# Reshaping a nanobody against an SRPBCC domain protein

The starting design was a 124-residue nanobody directed at an SRPBCC domain-containing protein from Actinomycetota. All structures and binding effects described here were computed, not measured.

Target sequence: MSRDVEATVDHDRRTATITTTFDHPPEAVWRLWSDPAAVARWWGPPGLPMTVDHHDLRPGGTVEVTVDAPGGTIRGRWDVIAVEPPRALRFTFSSDGLEPTEVDVRIVPEVDGSTQMVVTAGFTSEATFAHALAIGFVEGLSRSVAAAHDAL

Starting nanobody: QVQLVESGGGLVQTGDSLRLSCAASGRTFDIISMGWFRQAPGKERELVAAISWRTGSTYYADFAKGRFTISRDNAKNMLYLRMSSLKPEDTAVYYCAAITSGFFASDTDPLAYWGQGTQVTVSS

Predicted starting complex, target first:
């Protein structure tokens, strides 16, 4: 079982892609997204408590979360665009004061019985993308995705 | 927990240069990004510049582009802001901030550790 997470940045497309492989079937990896208890354990910043306040994982639905941080409460939301269990999920992620990021999730079964998860975050402008890179967005998302291994 | 101490502020004249320093201590291994913010009297705190701690990728607010340079020395846990061509509107308290977690982060106030601030005053 590997907890390795690979991160790549595509400057032309303004994307950050995080890839990891689980020694579990696709349905188990899907529960990382479809089970609110699992989402609460990994999606937020590692080491900060996160609550899932609402979880409606359907096109047009929302997932709403709250993180208790030292400087105050942060609210995050997925505005769900597309859901194809157990393989694909697309949503817009936003939080207080943050311009929305489009997140595409692919869950790909491997011939050896393992499952690859590919998380791609896309940014709407060069300014938003440069800001995200400078504040450690890729490093933060990578740490959260690595923590997903403990949420299975 | 991270402690941050700024230094290098002062009174300068329009057109002068100034370098701010910020020393980080404590759990510095956890830092993923650092930045400089400023707050003028009666205004909200605003981002000046940020730098990814691992990669060195930088971001500058529009007012800072071409005049300010953010840099880091990971070995010494130091963050710097070199400010040139200073103007009276740059007068503010400048704060160092460090982010240790999360990707929720265009609004860094709740997630950041903050220094006490250092005053920069630019006279005509």
């Amino acid at each position: 079982m590997s907890r390795d997470v690979e991160a790549t940045v595509d400057h032309d497309r303004r994307t950050a892609t995080i890839t990891t492989t689980f020694d579990h079937p696709p349905e188990a990896v899907w529960r990382l997204w479809s089970d609110p208890a699992a989402v609460a354990r990994w999606w937020g910043p590692p080491g900060l408590p996160m609550t899932v306040d609402h979880h409606d994982l359907r096109p047009g639905g929302t997932v709403e979360v709250t993180v208790d941080a030292p400087g105050g409460t942060i609210r995050g939301r997925w505005d769900v665009i597309a859901v194809e269990p157990p393989r694909a999920l697309r949503f817009t992620f936003s939080s207080d004061g943050l311009e929305p990021t489009e997140v595409d999730v692919r869950i790909v079964p491997e011939v050896d019985g393992s499952t690859q998860m590919v998380v791609t975050a896309g940014f709407t402008s060069e300014a938003t993308f440069a800001h995200a890179l400078a504040i450690g967005f890729v490093e933060g998302l990578s740490r959260s995705v690595a923590a997903a291994h403990d949420a299975l | 927990q991270v402690q941050l101490v700024e230094s290098g502020g002062g009174l300068v004249q329009t057109g002068d240069s100034l370098r701010l320093s910020c020393a980080a201590s404590g759990r510095t291994f956890d830092i993923i990004s650092m930045g400089w913010f400023r707050q003028a009297p009666g205004k909200e705190r605003e981002l000046v510049a940020a730098i990814s701690w691992r990669t060195g990728s930088t971001y500058y607010a529009d007012f800072a582009k071409g005049r300010f340079t953010i840099s880091r020395d990971n070995a010494k846990n130091m963050l710097y802001l070199r400010m040139s061509s200073l103007k009276p509107e740059d007068t503010a308290v400048y704060y160092c901030a460090a982010i240790t977690s999360g990707f929720f982060a265009s609004d860094t106030d709740p997630l950041a550790y903050w220094g006490q601030g250092t005053q920069v005053t630019v006279s005509s």

Residues are numbered sequentially along each chain, not by an antibody scheme. The binder's first two binding loops, CDR1 and CDR2, lay along the target's largely helical stretch from Ala130 to Arg143. In CDR3, Phe103 nestled among target Trp43, Phe93, Phe137 and Leu141, while Phe104 met target Pro45, Val67 and Ile74. Binder Pro110 rested against target Gly71, Gly72 and Ile74.

Each trial made swaps in the working design, the best nanobody so far.

## Trial 1: Ser52→Val/Tyr59→Asp/Ala105→Glu/Ser106→Asp

The model indicated that these swaps greatly weakened the interface. Binder Ser52 had hydrogen-bonded to target Ala134 and Glu139, and binder Tyr59 had covered target Ala130 and His131. The variant could not be placed reliably; the cost of burying new acidic groups is one possible reason.

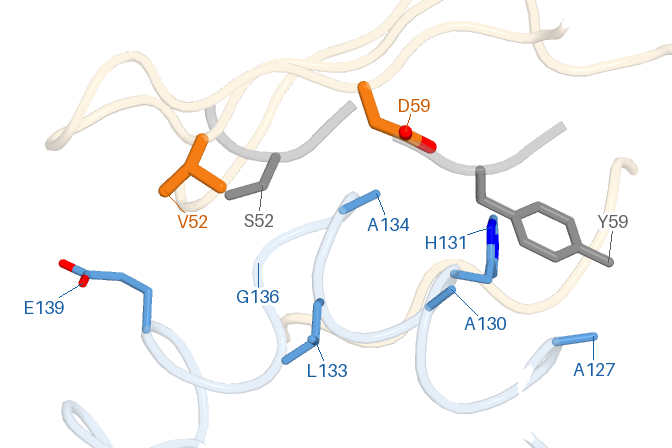
Ser52→Val/Tyr59→Asp near target Ala130, His131, Ala134 and Glu139, with old side chains gray, new ones orange and target residues blue. These views use one predicted model apiece and draw its polar contacts as dashes; a bond that most other predictions lack is treated as absent in the text.

## Trial 2: Ile51→Leu/Ser52→Lys/Gly102→Ile/Pro110→Tyr

Judged against the working design, this set conferred much poorer predicted binding. No dependable arrangement emerged. Binder Gly102 had grazed target Pro45, Gly136 and Gly140, and binder Ser52 had sat against target Ala134, so larger side chains may have crowded either site.

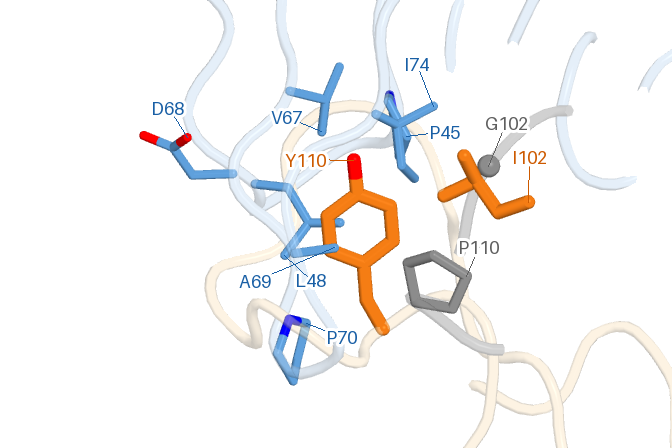
Pro110→Tyr/Gly102→Ile laid onto the earlier pose, near target Pro45, Pro70 and Ile74.

## Trial 3: Tyr59→Thr/Phe103→Gln

In this variant, the modelled interaction was greatly weakened. Binder Thr59 touched target His131 and Ala134 but left Ala130. Binder Gln103 found hydrogen bonds to target Ser144 and the backbones of Trp43 and Leu141, yet these probably could not replace an aromatic ring in so hydrophobic a pocket.

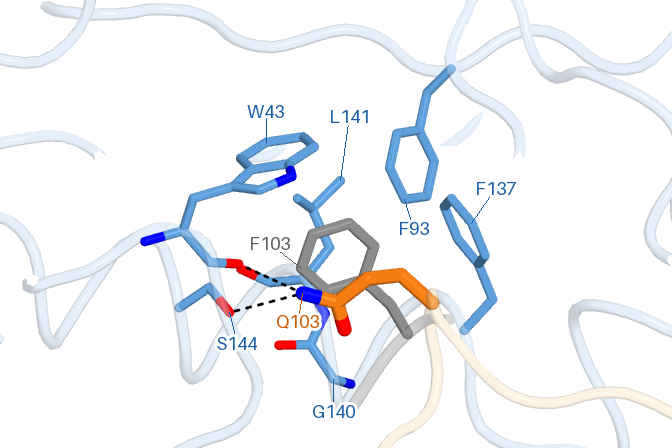
Phe103→Gln among target Trp43, Phe93, Phe137, Leu141 and Ser144.

## Trial 4: Thr55→Gln/Pro110→Arg

According to the model, this pair greatly strengthened the interface, and it entered the working design. Binder Arg110 kept proline's packing and backbone bond to target Gly71, adding a hydrogen bond to the target Thr73 backbone and a salt bridge with target Asp96. Binder Gln55, like threonine, only brushed target Glu139. Arginine's reach and charge therefore seem the likelier cause, though neither swap was tried alone.

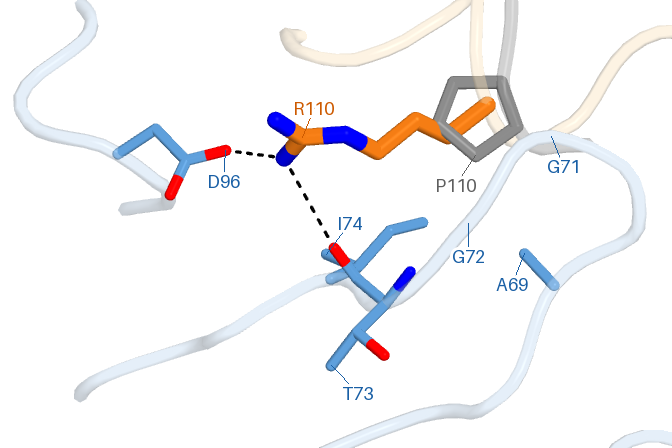
Pro110→Arg beside target Gly71, Thr73, Ile74 and Asp96.

## Trial 5: Ser52→Ala/Ser57→Trp/Tyr59→Val/Leu111→Ala

Relative to the working design, these swaps made little difference to predicted binding and were not kept. Binder Ala52 preserved the backbone bond to target Ala134, and binder Trp57 reached beyond target Leu133 to Val9 and Val138. That added packing may have offset what the smaller Val59 and Ala111 surrendered at target Ala130, His131 and Ile74.

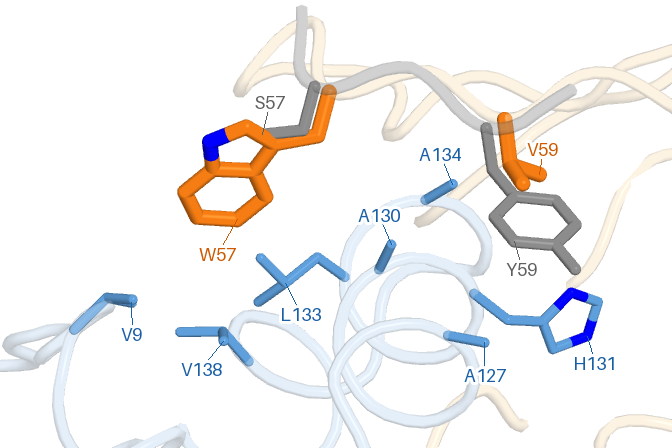
Tyr59→Val/Ser57→Trp near target Val9, His131, Leu133, Ala134 and Val138.

## Trial 6: Tyr59→Gly/Ser101→Lys

With this pair, the computed interaction was much weaker. The swaps removed the ring lying on target Ala130 and His131 and the serine that had been hydrogen-bonding to the target Pro46 backbone. Without a trustworthy structure, their effects could not be separated.

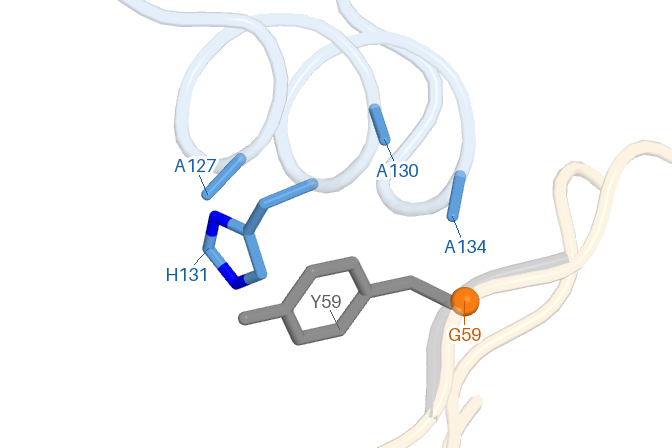
Tyr59→Gly laid onto the earlier pose, near target Ala130 and His131.

## Trial 7: Phe104→Lys/Tyr113→Phe

The model suggested that these swaps left the interface about as strong, and the working design stayed unchanged. Binder Lys104 left target Pro45, Val67 and Ile74, lay against target Trp43, Phe93 and Phe137, and hydrogen-bonded to the Trp43 backbone. Binder Phe103 took over the vacated contacts at the expense of several of its own, perhaps compensating. Binder Phe113 lost tyrosine's contact with target Pro70.

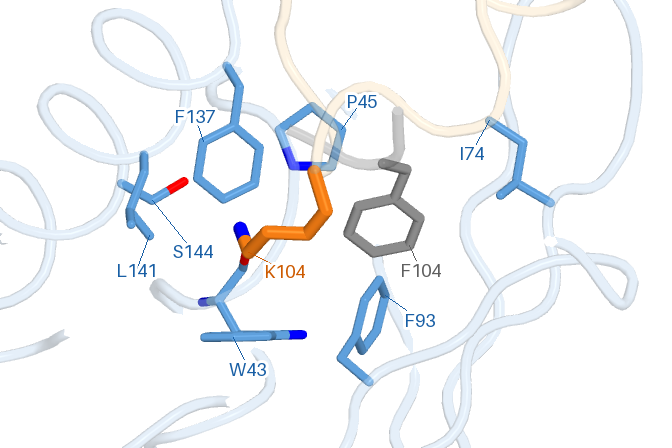
Phe104→Lys among target Trp43, Pro45, Ile74, Phe93 and Phe137.

## Trial 8: Ile32→Val/Arg54→Leu/Ala105→Ser/Arg110→Lys

Compared with the working design, this set diminished predicted binding. Binder Leu54 could not keep arginine's salt bridge with target Glu139. Binder Lys110 still paired with target Asp96 but lost Gly72 and Thr73. Either loss could have mattered. Binder Val32 retained isoleucine's contacts, while position 105 exchanged target Ile135 for Ile74.

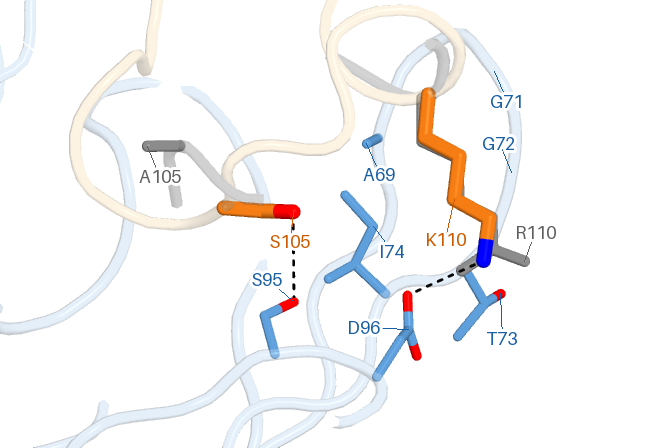
Arg110→Lys/Ala105→Ser near target Gly72, Thr73, Ile74 and Asp96.

## Trial 9: Ile31→Met/Gly102→Pro/Phe104→Ala/Arg110→Lys

In this variant, the predicted interaction was severely weakened. The nanobody shifted, leaving its Met31, Ala104 and Lys110 without lasting contacts. Lysine had reached target Asp96 in the previous trial, so the shift more plausibly arose from proline constraining CDR3 or alanine removing a hydrophobic anchor.

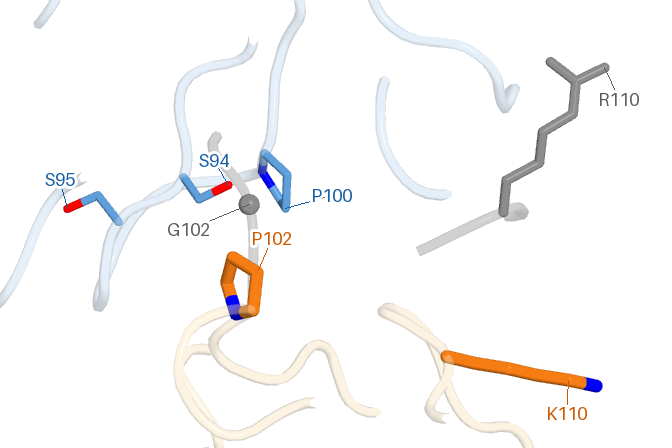
Arg110→Lys/Gly102→Pro with target Ser94, Ser95 and Pro100, the old binder laid onto the new pose.

## Trial 10: Ile51→Phe/Ser57→Thr/Phe104→Tyr/Arg110→Phe

The model found that these swaps sharply weakened the interface. Binder Phe110 still lay on target Gly71, Gly72 and Ile74, but the hydrogen bonds and salt bridge were gone. Binder Tyr104 lost target Ile74, and its hydroxyl may have suited the nonpolar surroundings poorly. Contacts at binder positions 51 and 57 were unchanged.

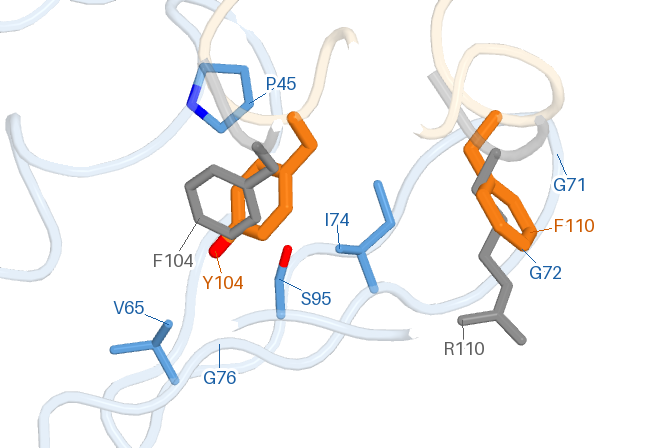
Phe104→Tyr/Arg110→Phe near target Pro45, Gly71, Gly72 and Ile74.

## Trial 11: Ser52→Asp/Gly102→Arg

Judged against the working design, this pair conferred far weaker expected binding. No reliable complex was obtained. Aspartate introduced charge where serine had fitted against target Ala134, near acidic Glu139, and arginine may have lacked room where glycine had skirted target Pro45 and Gly140.

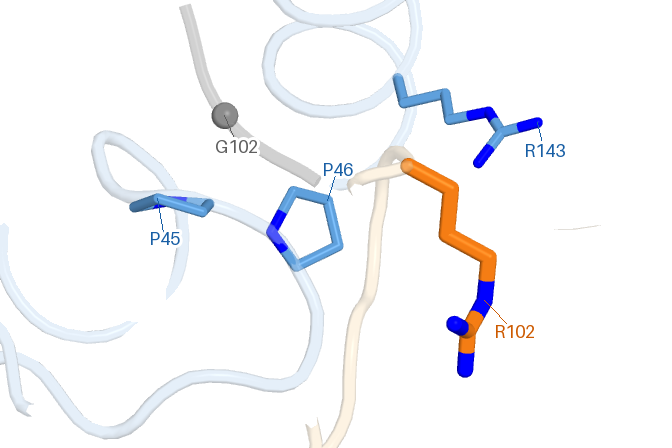
Gly102→Arg laid onto the earlier pose, near target Pro45, Pro46 and Arg143.

## Trial 12: Ile32→Phe/Gly102→Arg

With these swaps, the modelled interaction was greatly weakened. Binder Arg102 lay against target Ile135, Gly136 and Phe137, but binder Phe32 lost isoleucine's hold on target Gly136, Glu139 and Arg143. Binder Arg54 also lost its salt bridge. The added bulk apparently disrupted more than it contributed.

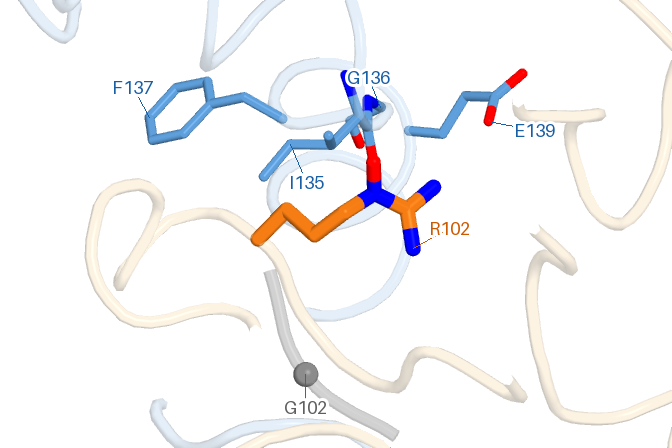
Gly102→Arg near target Ile135, Gly136 and Phe137, the old binder laid onto the new pose.

## Trial 13: Ile32→Lys/Ser106→Glu

In the model, this pair severely weakened the interface. The variant's placement was uncertain, but lysine could have been repelled by target Arg143, which isoleucine had touched. Glutamate would also have brought charge to serine's place beside the target's nonpolar Leu98.

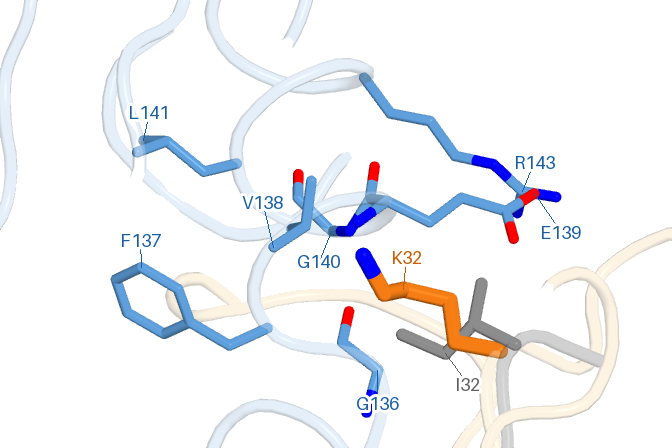
Ile32→Lys laid onto the earlier pose, near target Gly136, Glu139 and Arg143.

## Trial 14: Ile32→Val/Ser33→Ala/Ser101→Asp/Ser106→Gly

Against the working design, this set conferred improved predicted binding and was carried forward. Binder Val32 kept its neighbours, while Ala33 stayed on target Ile135 without serine's hydrogen bond. Binder Asp101 traded a bond to target Pro46 for contact with Pro45, and binder Gly106 largely released target Leu98.

Elsewhere, binder Ile99, Phe103 and Phe104 gained contact with target Ile135, Phe93 and Trp43, respectively. Trimming side chains may have let the loops settle more snugly, but no single swap can be credited.

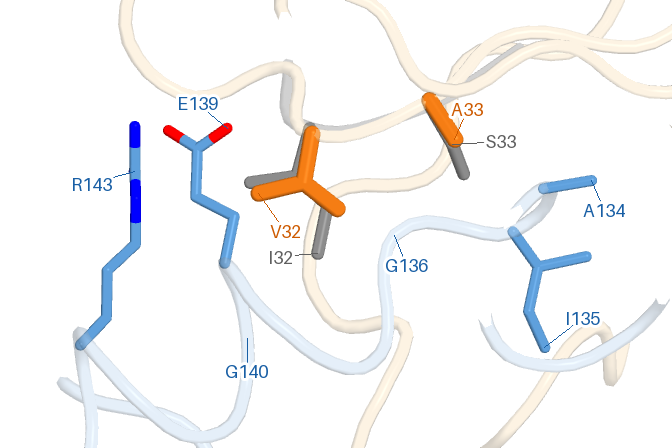
Ile32→Val/Ser33→Ala beside target Ile135, Gly136, Glu139 and Arg143.

## Trial 15: Tyr59→Phe/Asp107→Glu

In this variant, the predicted interaction was roughly preserved, and the swaps were not adopted. Binder Phe59 covered target Ala130 and His131 as tyrosine had, suggesting that the hydroxyl was dispensable. Binder Glu107 hydrogen-bonded to target His131, which aspartate had only grazed, without evident net benefit.

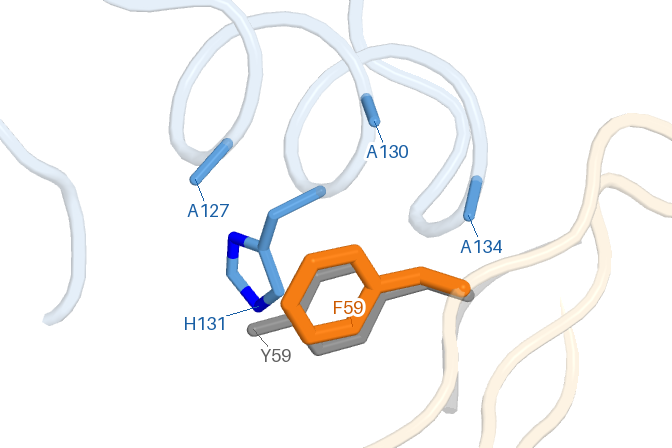
Tyr59→Phe beside target Ala130 and His131.

## Trial 16: Ser52→Ile/Arg110→Asn

The model indicated that this pair weakened the interface. Binder Ile52 touched target Glu139 but lost the backbone bond to target Ala134, and binder Arg54 lost its salt bridge. The short, neutral Asn110 hydrogen-bonded to target Gly71 and Gly72 but gave up Thr73 and Asp96, probably an unequal exchange.

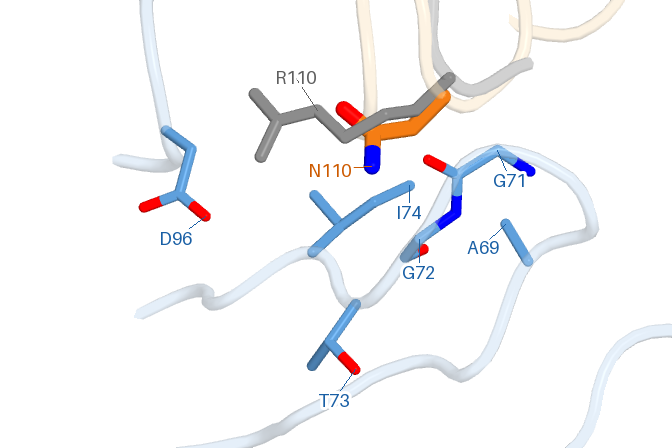
Arg110→Asn near target Gly71, Gly72, Thr73 and Asp96.

## Trial 17: Arg54→Phe/Tyr59→Ser/Gly102→Ala/Arg110→Glu

Compared with the working design, these swaps greatly diminished predicted binding. The nanobody found no convincing position. The arginines that had paired with target Glu139 and Asp96 were both gone, and binder Glu110 may have repelled the latter. Shrinking binder Tyr59 and enlarging Gly102 could have added to the cost.

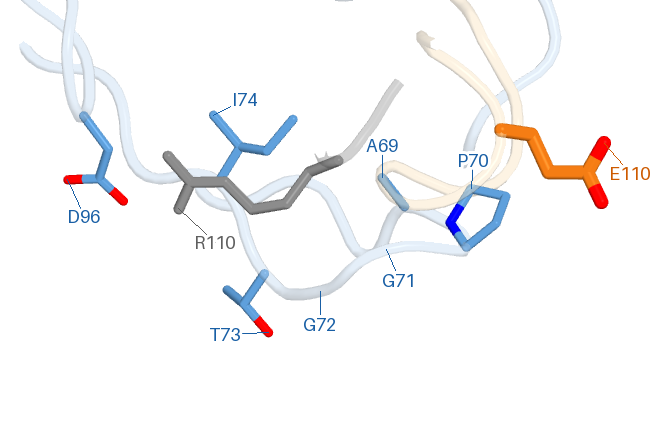
Arg110→Glu laid onto the earlier pose, near target Gly71, Thr73, Ile74 and Asp96.

## The final design and what the target wants

The best design came from trial 14 and carried Ile32→Val/Ser33→Ala/Thr55→Gln/Ser101→Asp/Ser106→Gly/Pro110→Arg. Its interface was confidently modelled, and its predicted binding was far better than that of the starting design.

Final nanobody: QVQLVESGGGLVQTGDSLRLSCAASGRTFDIVAMGWFRQAPGKERELVAAISWRQGSTYYADFAKGRFTISRDNAKNMLYLRMSSLKPEDTAVYYCAAITDGFFAGDTDRLAYWGQGTQVTVSS

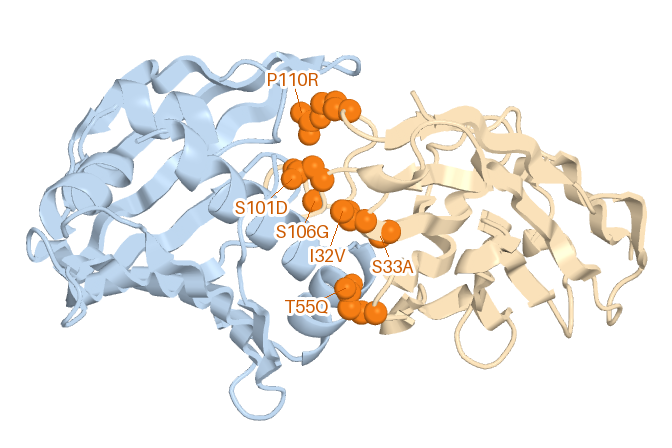
The final complex, with the target pale blue, the binder pale orange and side chains that differ from the start as orange spheres.

The predictions favor a binder whose CDR3 fills the target's hydrophobic pocket with Phe103 and Phe104, although one variant tolerated lysine at 104. At binder position 110 they favor arginine, long enough and suitably charged to engage both the target Thr73 backbone and target Asp96. Along the target's helices, they favor compact aliphatic side chains at binder positions 32 and 33, serine or alanine at 52, and Arg54 opposite target Glu139. An aromatic ring suits binder position 59, where valine held up only in a variant with added packing nearby.

The predictions argue against a polar residue at binder position 103, bulk or charge at 32 and 52, and a neutral or acidic residue at 110. They also favor keeping binder Gly102, since every variant that replaced it fared far worse. Because swaps always came in groups, each of these preferences remains an inference.